The target was a DUF4265 domain-containing protein from unclassified Roseateles.

Target sequence: MAVWQFDVQLFQVSLDVPLPSGTRGEAWRLLPARFGANVALVDGWIAFGDEAGNRVDLVELEHDECELHARFDARSSDLEDFVARVCELAIQLGCQFYCDELSETIAPVPAALKHALQRSVAWRYALDPGSFLSGL

Starting nanobody, numbered sequentially along the chain: EVQLVESGGGVVQPGGSLRLSCAASGSISSFNVMAWYRQAPGKQRELVALIDSDGYTASADSVKGRFTISRVNAKDTVYLQMNSLRPEDTALYYCYMLYRSDPYTRNYWGQGTLVTVSS

A model of the two together, with the target as the first chain:
């Protein structure tokens, strides 16, 4: 995980519960249309979008279950658009976000997700790496 | 636990050059940021130069054009080439590496290597 990366997990009920049966099929329909090309990072872990940048990952589990993760590159010029698209995906799938770095649940609202991103290490580094390191 | 060991410090005349090395006990390919800091007696520690895993570099204005940070991942080593040295560059120089493992950030510091610039 790079210092400019910010990750959230999409979830419905709790983080302990994979997304329900049927969500994997819907993800395969929605992710290419919304985020573009995909690549398998490893078997059963598929990244949609920019592998090195802004992307959404589908993790395929047993029994037609899955997980969805969004990775943000805080240096990217299309962050605001990507935030909006991830929120639209979450709304479509009945999901909220969890950010492990902040230990917070985040509503699927662009302002809320952007606010969480702006409090991250990734954001502080991307604004000015020298200033971030000088504050250590 | 990764250990960082600096070397290459010493005594040099003004205008001279030195190359500092920082050898890591493990692979540096997974580190996100590598940097050199320095601390002169009675002063606060200051950032001298940084390099990140994408190859972005930056340096303090006081050393710009004179100092160059680089890395060789195959040797697990980060370097600081110091040219046109001045007495005000006299300090203990520290290697620093940052590893990010969400939700945690790990900071690794070397013990330092002394650079003295005097006639």
């Amino acid at each position: 995980m790079a210092v400019w990366q910010f990750d959230v997990q999409l979830f419905q009920v709790s983080l302990d519960v994979p997304l329900p049966s049927g969500t994997r099929g819907e993800a395969w329909r929605l992710l290419p249309a919304r985020f573009g090309a995909n690549v398998a990072l490893v078997d059963g872990w598929i990244a949609f979008g920019d592998e090195a940048g802004n992307r959404v990952d589908l993790v395929e589990l047993e029994h037609d279950e899955c997980e969805l993760h969004a990775r943000f590159d805080a240096r990217s010029s299309d962050l605001e658009d990507f935030v909006a698209r991830v929120c639209e995906l979450a709304i479509q799938l009945g999901c909220q976000f969890y950010c492990d770095e902040l230990s917070e649940t985040i509503a699927p609202v662009p302002a809320a997700l952007k606010h969480a991103l702006q409090r991250s290490v990734a954001w502080r580094y991307a604004l000015d790496p020298g200033s971030f390191l000088s504050g250590l | 636990e990764v250990q960082l060991v600096e070397s290459g410090g010493g005594v040099v005349q003004p205008g001279g050059s030195l190359r500092l090395s920082c050898a890591a006990s493990g692979s540096i390919s997974s580190f996100n940021v590598m940097a050199w800091y320095r601390q002169a007696p009675g002063k606060q520690r200051e950032l001298v130069a940084l390099i990140d895993s994408d190859g972005y570099t930056a340096s303090a204005d006081s050393v710009k054009g004179r100092f160059t940070i680089s890395r060789v991942n195959a040797k697990d080593t980060v370097y600081l080439q110091m040219n046109s040295l001045r007495p005000e560059d006299t300090a203990l120089y520290y290697c620093y590496m940052l590893y990010r493992s969400d939700p945690y950030t790990r900071n690794y510091w070397g013990q330092g290597t002394l650079v003295t610039v005097s006639s």

All structures were model-generated, and every effect on binding was predicted from them rather than measured.

## Mutant 1

N32L with D102W was predicted to diminish binding sharply relative to the starting design, the first template. In CDR1, Asn32 had hydrogen-bonded to the backbone of target Met1, which a leucine side chain cannot do. In CDR3, Asp102 had sat near target Asp100. The mutant could not be placed reliably, and neither edit could be singled out.

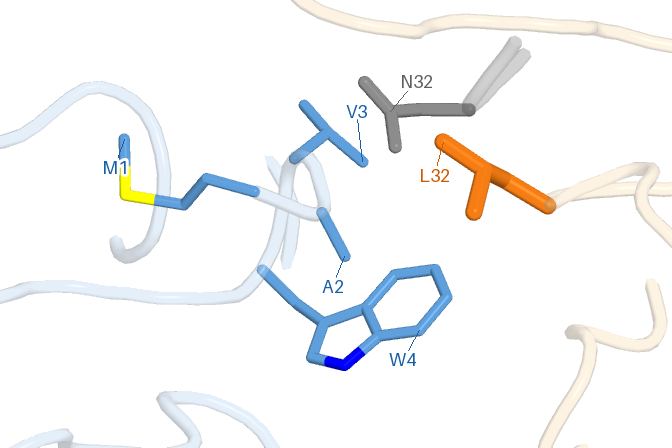
N32L beside target Met1 to Trp4, with the old side chain gray, the new one orange and target residues blue. Dashes in these pictures mark polar contacts in a single prediction; the text counts only contacts that most of the models share.

## Mutant 2

N107Q came out far behind in the prediction. Asn107 in CDR3 had only grazed target Leu136, and no dependable complex emerged with glutamine. So faint a contact did not explain the loss.

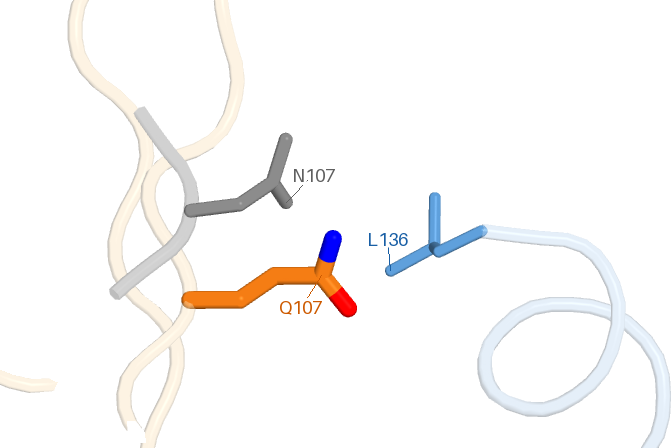
N107Q near target Leu136.

## Mutant 3

With D102R and N107Y, the modelled interface deteriorated severely. Arginine might have relieved the like-charge pairing with target Asp100, but both CDR3 edits added bulk. The binding mode became uncertain, leaving the cause unresolved.

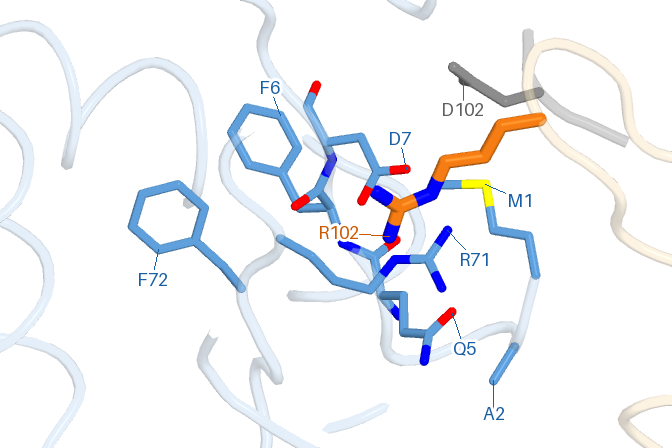
D102R overlaid on the template's pose, near target Met1, Asp7 and Arg71.

## Mutant 4

A58E with P103S was predicted to boost binding and became the template. Glu58 in CDR2 approached target Asp128, a like charge, where alanine had made no lasting contact. Ser103 in CDR3 merely brushed target Asp100 and Glu101, whereas proline had rested against Asp100. Binder Asp52 gained packing with target Tyr125, while binder Leu98 lost target Val3. These mixed changes did not account for the gain.

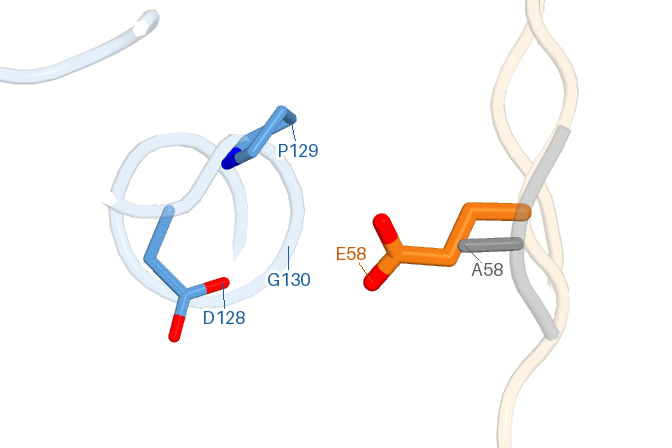
A58E beside target Asp128, Pro129 and Gly130.

## Mutant 5

Predicted binding was greatly reduced by L98W. Leu98 in CDR3 had lain against target Phe132. Tryptophan may have been too large for that space, though there was no trustworthy pose to confirm it.

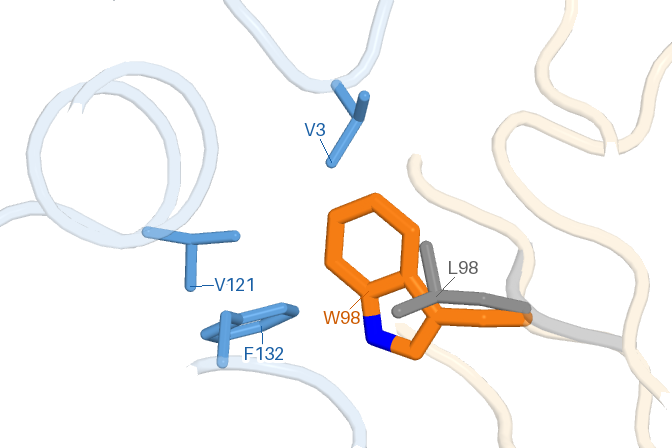
L98W overlaid on the template's pose, with target Val3, Val121 and Phe132.

## Mutant 6

S101G with S103F, both in CDR3, came out behind in the prediction. Position 101 still skimmed target Met1, and Phe103 leaned on target Asp100. Binder Arg100 gained packing with Met1, but binder Leu98 lost target Phe132. A looser loop, or an aromatic ring beside an acid, could have been responsible.

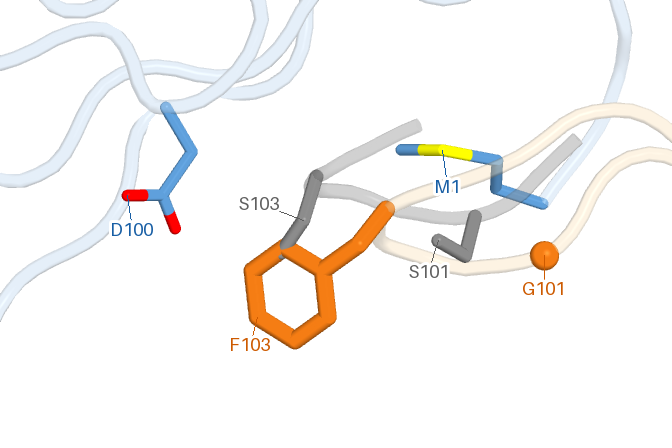
S101G and S103F with target Met1 and Asp100.

## Mutant 7

V33K with S101A was expected to reduce affinity substantially. Val33 in CDR1 had nestled among target Val3, Tyr125 and Leu133, while binder Ser101 hardly reached the target. The new contacts were uncertain, but a charge in that hydrophobic patch seemed the likelier problem.

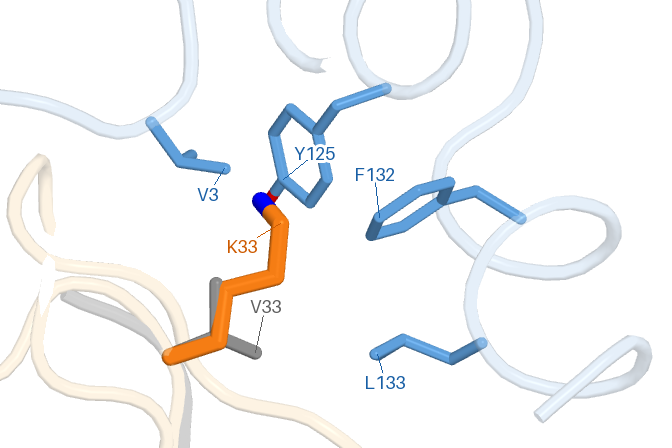
V33K overlaid on the template's pose, with target Val3, Tyr125, Phe132 and Leu133.

## Mutant 8

D52W and D54F made the modelled interface deteriorate badly. In CDR2, Asp52 had hydrogen-bonded to target Tyr125, and Asp54 had formed a salt bridge with target Arg75. Two aromatics removed those acids and perhaps crowded target Trp4, although no credible arrangement was found.

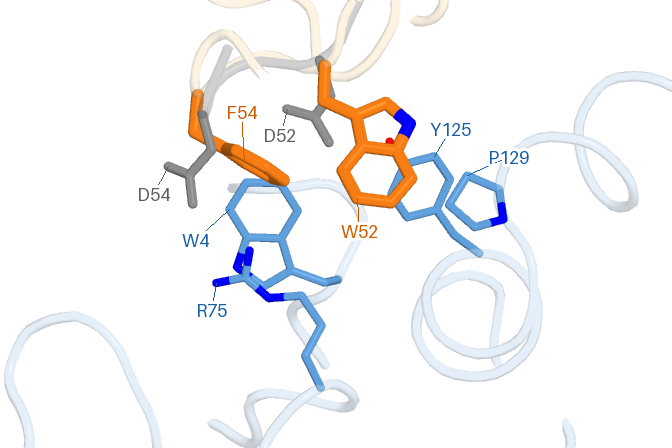
D52W and D54F overlaid on the template's pose, with target Trp4, Arg75 and Tyr125.

## Mutant 9

S53R with D102A fell far behind in the prediction. Ser53 in CDR2 had lightly touched target Ala2 and Trp4, and binder Asp102 was similarly peripheral. With no reliable placement, the contacts offered no explanation.

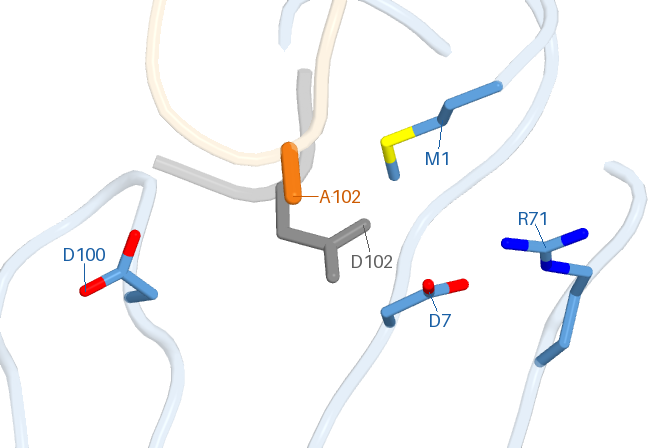
D102A with target Met1, Asp7, Arg71 and Asp100.

## Mutant 10

V33E with D102E was predicted to diminish binding steeply. The complex was poorly defined, as with V33K. Charges of either sign probably suited the hydrophobic surroundings of binder Val33 badly, though neither was tested alone.

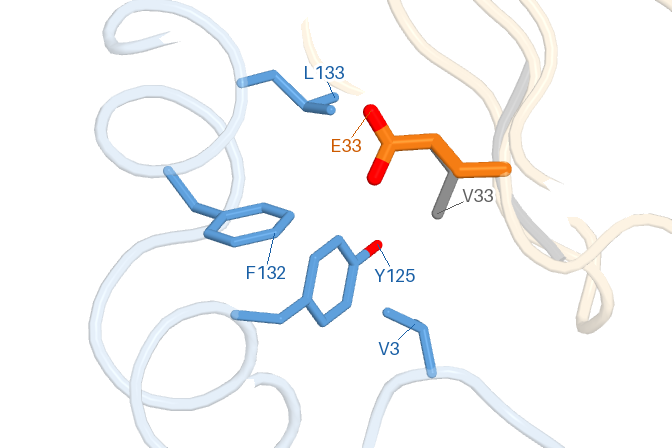
V33E overlaid on the template's pose, with target Val3, Tyr125 and Leu133.

## Mutant 11

R100K improved predicted binding and was carried forward. Arg100 in CDR3 had hydrogen-bonded to the backbone of target Ala2, Val3 and Gln5 and paired with target Glu101. Lysine kept only the Gln5 bond among these and packed against target Val3 and Val121, while binder Leu98 lost target Phe132. Despite fewer polar contacts, the slimmer side chain may have fitted better.

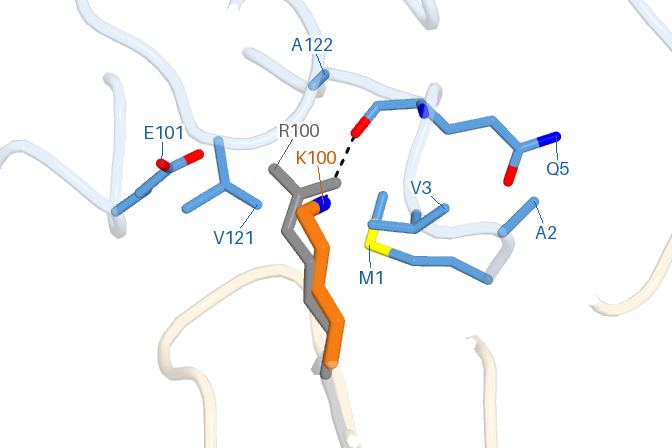
R100K with target Val3, Gln5, Glu101 and Val121.

## Mutant 12

F31D with D52H was expected to enhance affinity, and both edits entered the template. Asp31 in CDR1 met target Met1 and Ala2, where phenylalanine had no stable contact. His52 kept aspartate's hydrogen bond to target Tyr125, added one to Arg75 and packed against Trp4. Binder Lys100 gained a backbone bond to target Met1 as binder Asn32 lost its bond there. The two edits' contributions could not be separated.

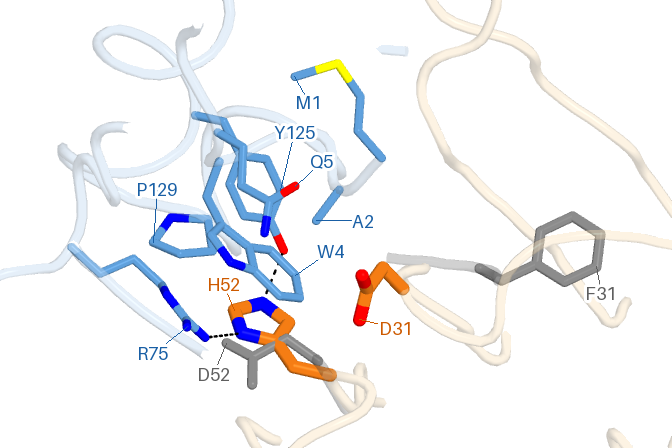
F31D and D52H, with the old binder overlaid on the new pose, near target Met1, Trp4, Arg75 and Tyr125.

## Mutant 13

Y99Q reduced predicted binding. Either side chain at this CDR3 position only brushed target Met1. However, binder Lys100 lost its packing with target Val121, as did binder Ser103 with target Glu101, suggesting that tyrosine helped position the loop.

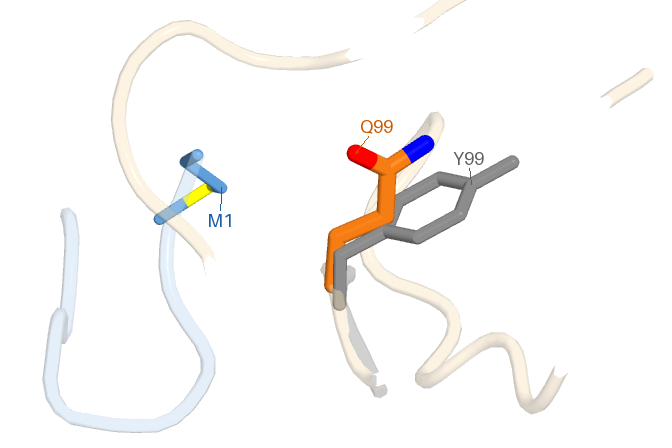
Y99Q beside target Met1.

## Mutant 14

With H52F, the modelled interface deteriorated drastically. No convincing pose remained. Phenylalanine kept a ring but could not make histidine's hydrogen bonds to target Arg75 and Tyr125, so polarity probably mattered here.

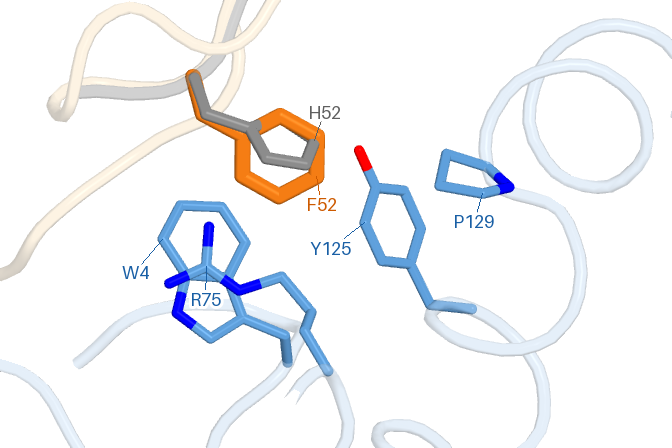
H52F overlaid on the template's pose, with target Trp4, Arg75 and Tyr125.

## Mutant 15

S30R with N107Q left predicted binding essentially unchanged, and the template was kept. Position 30 in CDR1 made no persistent contact either way, and binder Gln107 just reached target Leu136. N107Q alone had fared far worse in the starting design, so its effect apparently depended on the surrounding sequence.

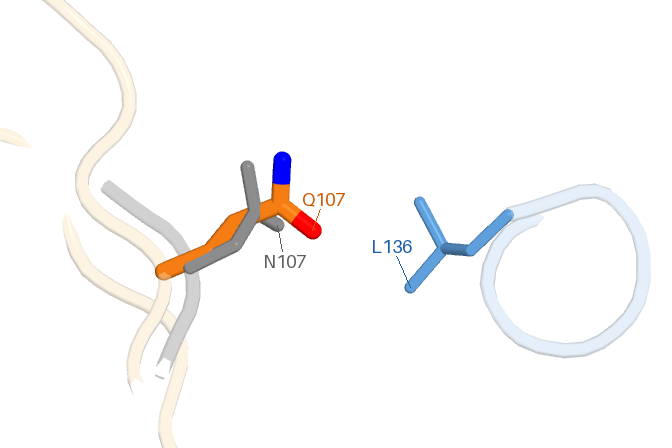
N107Q with target Leu136.

## The final design and what the target favors

The best design carried F31D, D52H, A58E, R100K and P103S. It came out far ahead of the start in the prediction, with a moderately confident interface.

Final sequence: EVQLVESGGGVVQPGGSLRLSCAASGSISSDNVMAWYRQAPGKQRELVALIHSDGYTESADSVKGRFTISRVNAKDTVYLQMNSLRPEDTALYYCYMLYKSDSYTRNYWGQGTLVTVSS

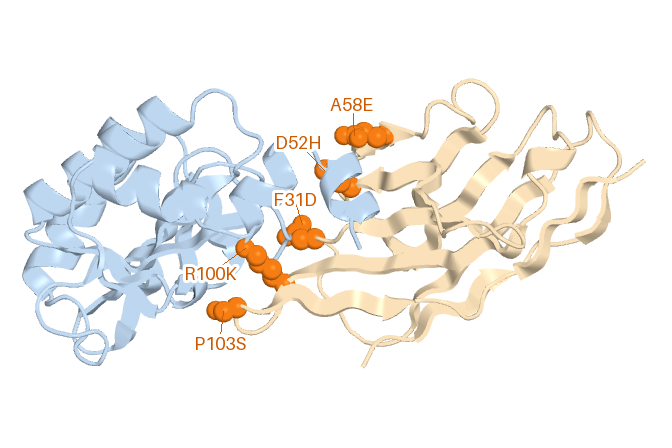
The final complex, with the target pale blue, the binder pale orange and the changed side chains as orange spheres.

The predictions favored lysine over arginine at binder position 100, where it finally lay along the target's N-terminus and formed a salt bridge with target Glu101. At position 52, they favored a hydrogen-bonding side chain, with histidine reaching target Trp4, Arg75 and Tyr125 while binder Asp54 paired with Arg75.

Hydrophobic contacts came from binder Val33 against target Trp4 and Tyr125, Leu98 against target Val3, and Tyr37, Leu47 and Leu50 around target Leu133. Polar binder residues Asp31, Glu58 and Ser103 added further contacts, although none was tested alone.

The predictions argued against tryptophan at binder position 98, phenylalanine at 52 and glutamine in place of Tyr99. Less certainly, because the edits were paired, they favored keeping position 33 uncharged and retaining aspartate at 54 and 102.